Client: The target is a bacterial four-helix bundle protein: MSVIVSKRKISSMQFYKTARDLRRDVTKMLEQMFCDESKFCYSRGLEYYIQTRILDLLGNMMEAIVSANEIYPTTTEEVTQRKLLQNKSIGCVCNLENELEYLVDLYPEKIRQVIMFVDVIDHEKKLLRRWKQSNSKILKTIQGK

The starting design is a 63-residue minibinder: NEDSKILKLLKQRYKRQLRASGNGSSKEEALQKQEDILRINGYSEEQIRRFIERIKEEVEAEQ

In silico complex, binder last:
């Protein structure tokens, strides 16, 4: 029997929707910031590396969220796996924050594009941390507490 | 509300740069880096001064 007998709440989906929107919006920012054909070749190696790093973080964030959300834990091992994936998604958001601050170090004139994400990142971290806290109740139920 | 977001980002950068430096003359250097970003983005010297004072106030209040 599934320990999570209640239907998915809208609040449990909020972290997914905001993460998806964050990924879309950061990706669009990177496209606008670095896909200028008039600058086609001069710093493209560095720009490519930065974009790849940030896009990898966003992709890994989404992968961890989706994978954790598909676990309906009935054992402590499954709860542990769910928590690890949730922690990975939180880590990806924290690393994204760090990379965006570094982007301002490299391209200080782009600060207005980066600041669009300051509040969204804080919000995503809070949502993911709250989602991770849900495992405590699930674990108690599994252990008969 | 753009200025409040810039302030938040610069404060976060300032705090990160302070942690990375540890001791030494790093506080003024870290503030100078935030001033330089503001100057590059067209803020006046008066605006920059107000941003920097606000950053210092908020960081002190958090200690």
């Amino acid at each position: 029997m599934s320990v999570i007998v209640s239907k998915r709440k809208i609040s449990s989906m909020q972290f997914y929707k905001t993460a998806r929107d964050l990924r879309r919006d950061v990706t669009k920012m990177l496209e606008q910031m670095f896909c200028d054909e008039s600058k086609f070749c001069y710093s493209r190696g560095l720009e490519y590396y930065i974009q790849t790093r940030i896009l990898d973080l966003l992709g890994n964030m989404m992968e961890a969220i989706v994978s954790a959300n598909e676990i309906y834990p009935t054992t402590t091992e499954e709860v542990t796996q769910r928590k690890l994936l949730q922690n990975k998604s939180i880590g990806c958001v924290c690393n994204l924050e760090n990379e965006l601050e570094y982007l301002v170090d490299l391209y200080p004139e782009k600060i207005r594009q980066v600041i669009m994400f300051v509040d969204v990142i804080d919000h995503e971290k809070k949502l993911l941390r709250r989602w991770k806290q849900s495992n405590s109740k699930i674990l108690k139920t599994i252990q008969g507490k | 509300n753009e200025d409040s977001k810039i302030l938040k980002l610069l404060k976060q950068r300032y705090k990160r740069q302070l942690r990375a430096s540890g001791n030494g003359s790093s506080k003024e250097e870290a503030l100078q880096k935030q001033e330089d970003i503001l100057r590059i983005n067209g803020y006046s010297e008066e605006q920059i001064r107000r941003f920097i004072e606000r950053i210092k106030e908020e960081v002190e209040a958090e200690q």

Where do they meet?

Consultant: On a mostly helical surface of the target, where Val104, Ile111, Val114, Ile115 and Val118 form a hydrophobic patch. Around it lie acidic residues, including Glu101, Asp105, Asp119 and Asp122, along with Arg112 and a loop carrying Pro108 and Glu109. The binder's first helix lies across the patch, and its second reaches the loop.

All structures and outcomes here are computed, not measured, with each mutation's effect inferred from how a model rates the predicted interface. Each variant is compared with the parent sequence, the best design up to that point.

Client: What does Arg13Thr do in the binder's first helix?

Consultant: It ranks about level with the parent sequence. Arg13 lies against the target's Glu101 and Val104 and forms a salt bridge with Asp105, whereas the short threonine only grazes Glu101. New contacts from binder Ile6 to target Ile111 and from binder Gln12 to target Glu97 may compensate. Arg13 stays.

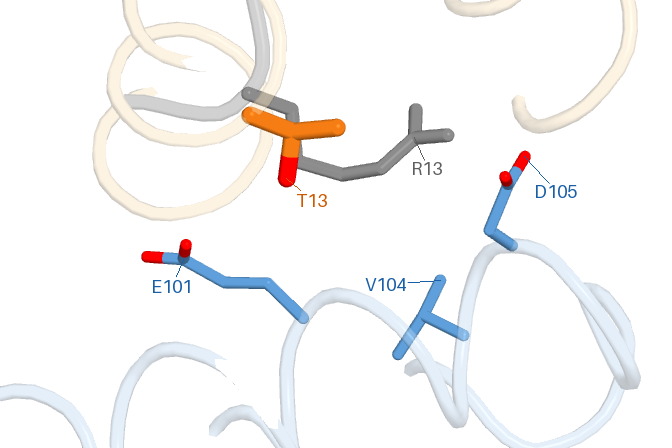
Arg13Thr near Glu101, Val104 and Asp105, with the old side chain gray, the new one orange and target residues blue. In every panel, a dashed line is a polar contact in that particular model; the text goes by what most predictions agree on, which may be fewer bonds.

Client: And Glu2Trp, at the start of that helix?

Consultant: The modelled interface deteriorates. Glu2 rests against the target's Arg112 and pairs with its charge. Tryptophan touches Arg112 and Ile115 but gives up the salt bridge. Its bulky ring may be a poor fit at this edge, and the mutation is dropped.

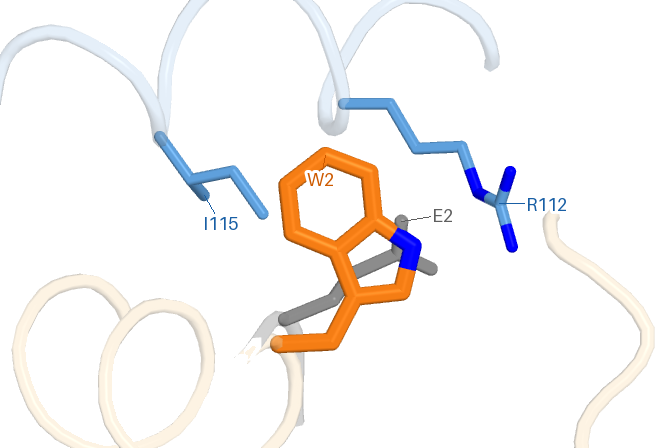
Glu2Trp beside the target's Arg112 and Ile115.

Client: What about Ile37Thr, in the second helix?

Consultant: This variant outperforms the parent sequence in silico and replaces it. Ile37 contacts the target's Val104 and Ile111, while the smaller threonine meets Pro108 instead. Binder Leu9 now reaches target Val104 and Val114, though Arg13 no longer lies against Glu101. One reading is that less bulk here lets the first helix settle onto the patch.

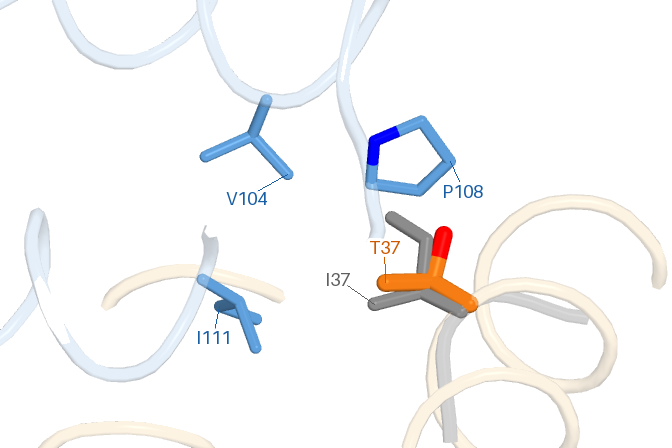
Ile37Thr with the target's Val104, Pro108 and Ile111.

Client: With Thr37 in place, how does Lys5Arg fare?

Consultant: The ranking hardly moves. Both side chains lie along the target's Ile115 and Val118, and arginine adds a salt bridge to Asp119. Exposed charge pairs compete with water, which may be why this one earns nothing. Lys5 remains.

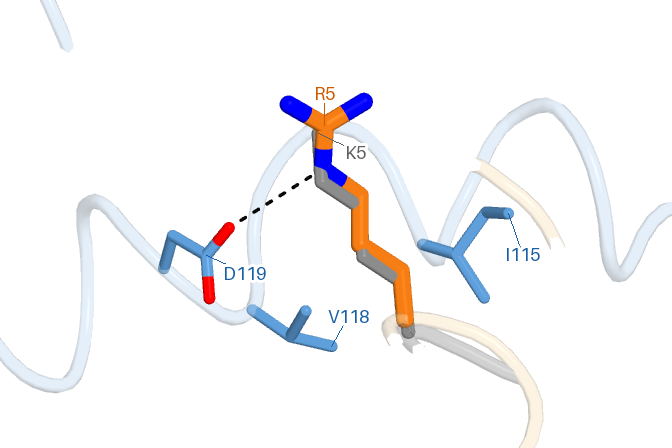
Lys5Arg near the target's Ile115, Val118 and Asp119.

Client: What happens with Glu2Asp?

Consultant: Predicted binding is essentially unchanged. The shorter acid keeps the salt bridge to target Arg112 and shifts its packing from that residue to Ile115, while binder Tyr43 gains a hydrogen bond to Arg112. Either acid seems acceptable, so Glu2 is kept.

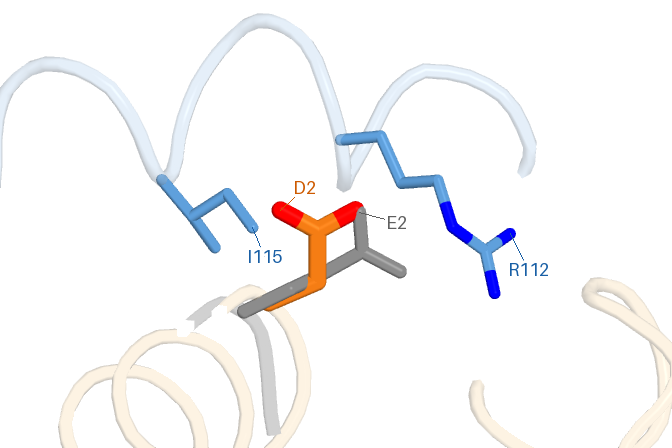
Glu2Asp next to the target's Arg112 and Ile115.

Client: How about Lys5Leu?

Consultant: It performs much like the parent sequence in silico, and is not adopted. Leucine holds the contact with target Ile115 but loses Val118. This suggests that a positive charge is optional here, and that leucine can stand in for the greasy stem of lysine.

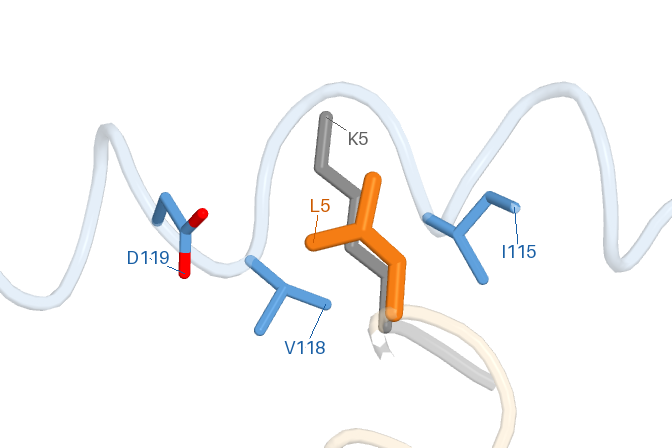
Lys5Leu with the target's Ile115, Val118 and Asp119.

Client: And its neighbor, with Ile6Phe?

Consultant: That ranks far lower. Ile6 touches only the target's Ile115, while phenylalanine also reaches Ile111 and Arg112. Binder Lys5 and Arg16 gain contacts too, but Leu9 loses target Val104. The ring may wedge the helix away from its seat on the patch, despite the added contacts. Ile6 stays.

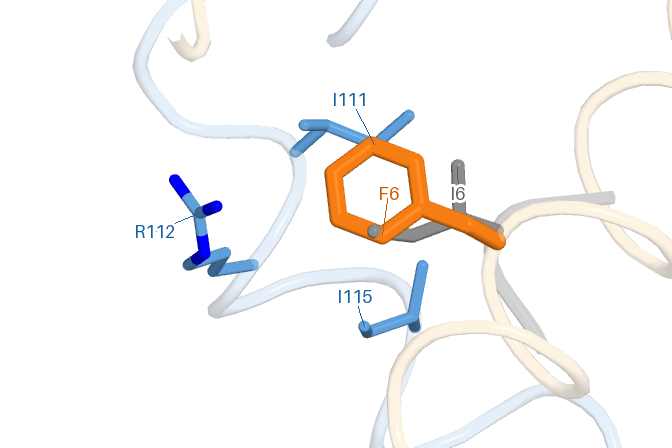
Ile6Phe among the target's Ile111, Arg112 and Ile115.

Client: What does Lys5Phe give?

Consultant: The modelled interface deteriorates sharply, so it is discarded. The ring keeps target Ile115 but trades Val118 for Asp119. Binder Thr37 and Asn41 also pick up target Ile111 and Glu109, respectively. Since leucine is tolerated, the lost charge is an unlikely explanation; a rigid ring beside an acidic residue is a more plausible one.

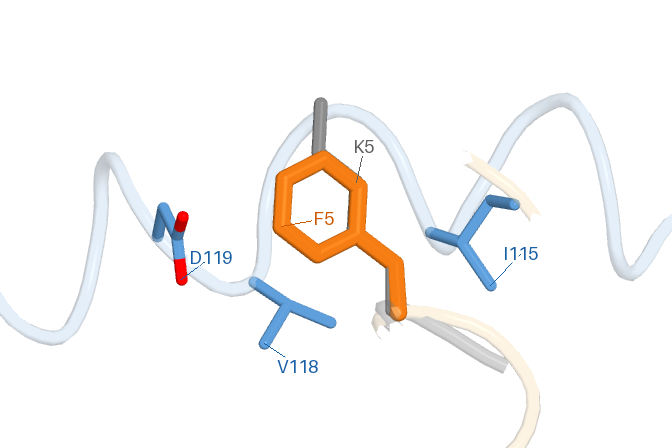
Lys5Phe alongside the target's Ile115, Val118 and Asp119.

Client: What about Asn41Arg, on the second helix?

Consultant: It is predicted to weaken binding greatly and is set aside. Asn41 donates a hydrogen bond to the backbone of target Pro108, touches Ile111 and makes a backbone hydrogen bond with Arg112. The model cannot place the arginine variant reliably, so its contacts are unknown. A long side chain probably cannot reproduce that close fit.

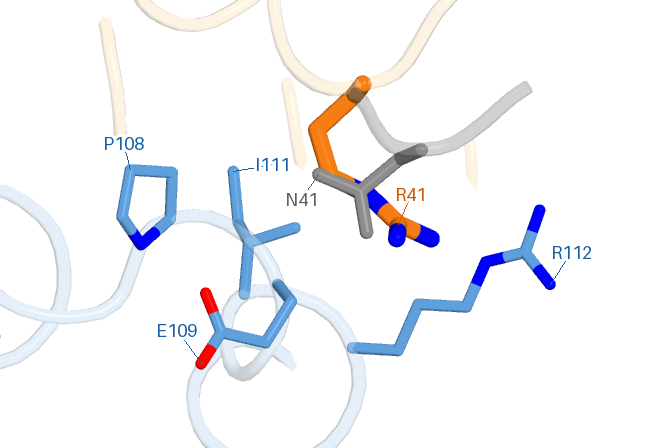
Asn41Arg by the target's Pro108, Glu109, Ile111 and Arg112.

Client: How does Leu9Phe do?

Consultant: The modelled interface improves, and this becomes the parent sequence. Leu9 sits amid the target's Val104, Ile111, Val114, Ile115 and Val118. Phenylalanine keeps them all and adds Glu101, apparently filling the patch more completely.

Binder Arg13 and Arg16 now lie against Glu101 too, and Lys33 forms a salt bridge with target Asp105. In exchange, Thr37 leaves Pro108 and Asn41 leaves Ile111.

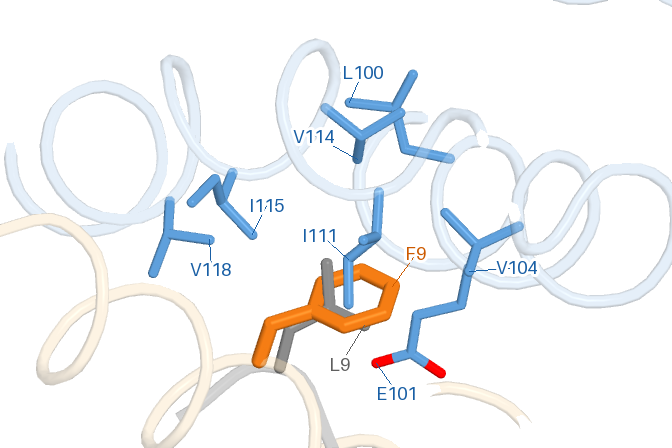
Leu9Phe with the target's Glu101, Val104, Ile111, Val114, Ile115 and Val118.

Client: Now carrying Thr37 and Phe9, what does Lys5Glu do?

Consultant: It underperforms in silico. Both residues touch target Ile115, so the contacts alone do not explain the drop. A reasonable inference is repulsion between the new negative charge and the target's nearby Asp119. Lys5 is retained.

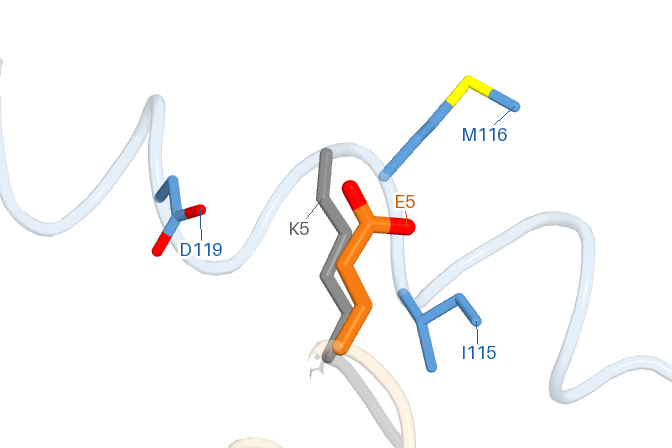
Lys5Glu near the target's Ile115, Met116 and Asp119.

Client: And Glu2Ile?

Consultant: There is no real change in rank, and Glu2 stays. Isoleucine still leans on target Arg112 but cannot form a salt bridge. That pairing therefore looks dispensable, which points to size or shape as tryptophan's problem.

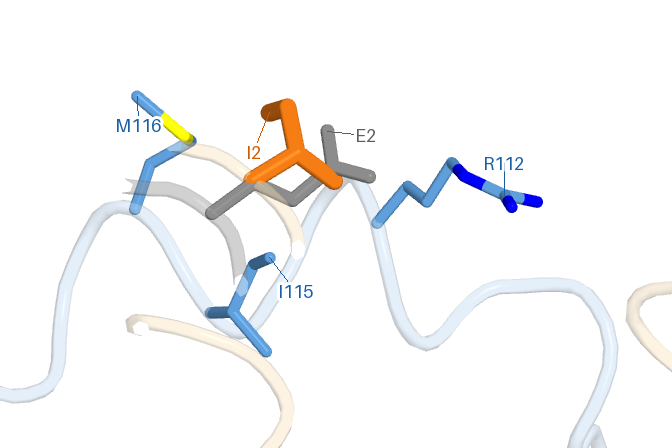
Glu2Ile beside the target's Arg112, Ile115 and Met116.

Client: What about Ser25Ala, in the binder's loop?

Consultant: The modelled interface is much the same. Neither serine nor alanine makes a lasting contact with the target, so removing the hydroxyl presumably matters little. It is not carried forward.

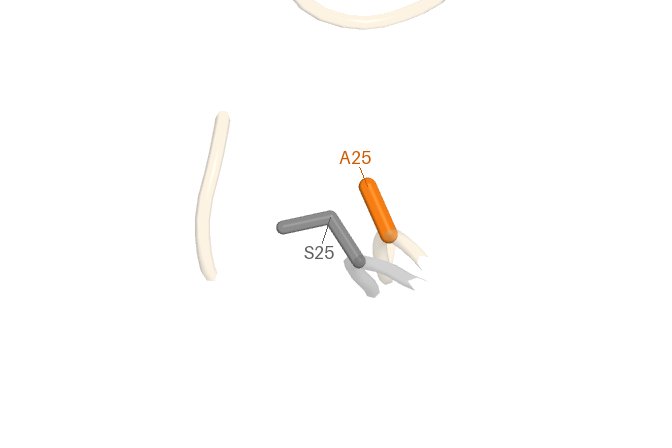
Ser25Ala, with no target residue close enough to be drawn.

Client: How does Arg16Lys compare?

Consultant: The two rank about equally. Like arginine, lysine forms salt bridges with the target's Glu97 and Glu101 and rests against Glu101, and it adds a hydrogen bond to Asn98. Either long, positive side chain appears to suit this acidic spot. Arg16 remains.

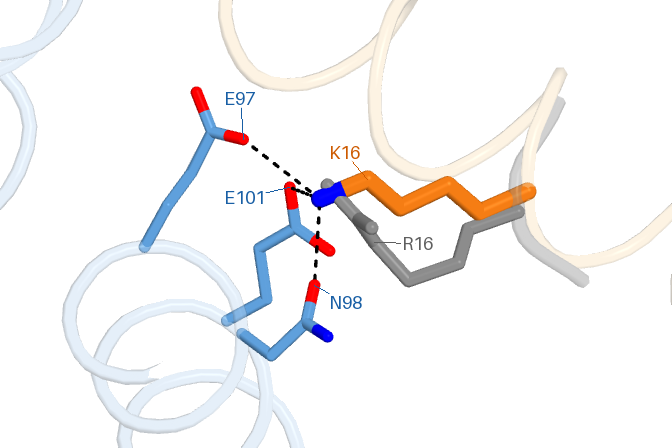
Arg16Lys facing the target's Glu97, Asn98 and Glu101.

Client: And Asn41His?

Consultant: It ranks much lower and is dropped. Histidine keeps the hydrogen bond to the backbone of target Pro108 and presses against Pro108, Glu109, Ile111 and Arg112. A different hydrogen bond to Arg112 replaces the backbone one, and binder Ile40 loses target Glu109. Taken with the arginine result, this suggests a snug site with little room for more than asparagine.

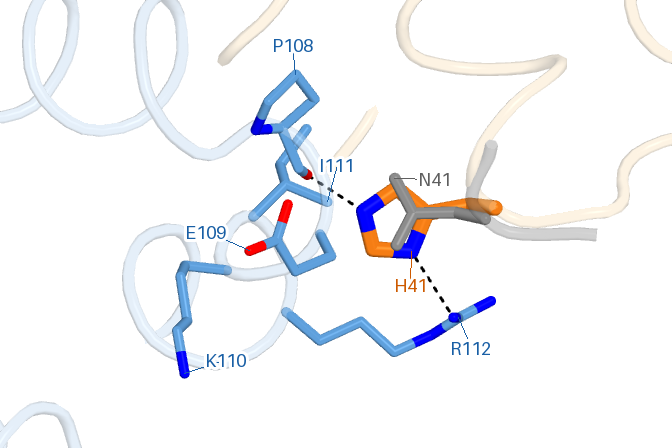
Asn41His against the target's Pro108, Glu109, Ile111 and Arg112.

Client: What does Lys5Met do?

Consultant: Predicted binding holds steady, so Lys5 is kept. Methionine lies on target Ile115 just as lysine does, consistent with a position that accepts nonaromatic side chains, whether neutral or positive.

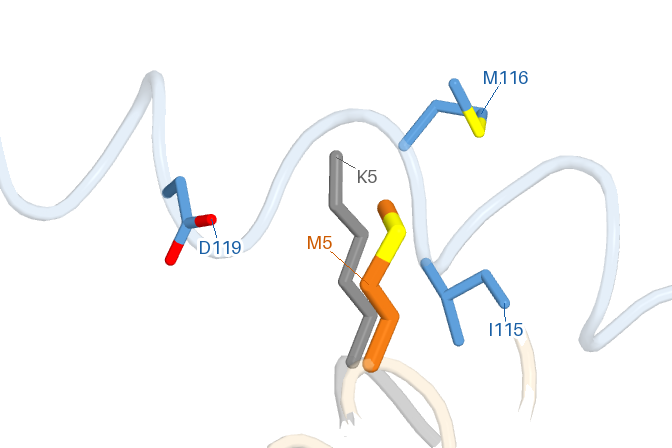
Lys5Met near the target's Ile115, Met116 and Asp119.

Client: Which design comes out best overall?

Consultant: Leu9Phe/Ile37Thr, which ranks far higher than the starting design and has a confidently predicted interface. Its sequence is: NEDSKILKFLKQRYKRQLRASGNGSSKEEALQKQEDTLRINGYSEEQIRRFIERIKEEVEAEQ

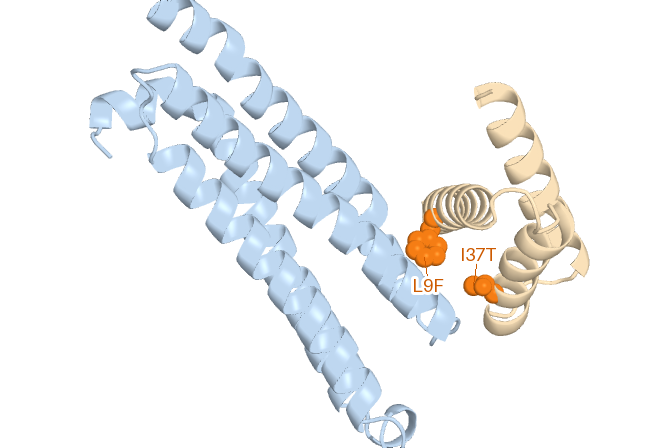
The final complex, with the target pale blue, the binder pale orange and the Leu9Phe/Ile37Thr side chains as orange spheres.

Client: So what does this target want from a binder?

Consultant: The predictions favor a large hydrophobic anchor, Phe9, on the target's central patch, flanked by aliphatic Ile6 and Leu10. On the second helix, they prefer the smaller threonine to isoleucine at 37, and a compact Asn41 that hydrogen-bonds to the backbone at target Pro108, with Ile40 resting on the same loop.

Positive side chains meet the target's acidic rim in the model: Lys8 pairs with Asp119 and Asp122, Arg13 and Lys33 with Asp105, and Arg16 with Glu97 and Glu101. Individual salt bridges can be expendable, as positions 2 and 13 suggest, while Lys8 and Lys33 are untested.

The predictions argue against aromatic rings at binder positions 2, 5 and 6, an acid at 5, and larger residues at 41. They reward added bulk at the center of the patch and penalize rings around its edges, even when those make more contacts.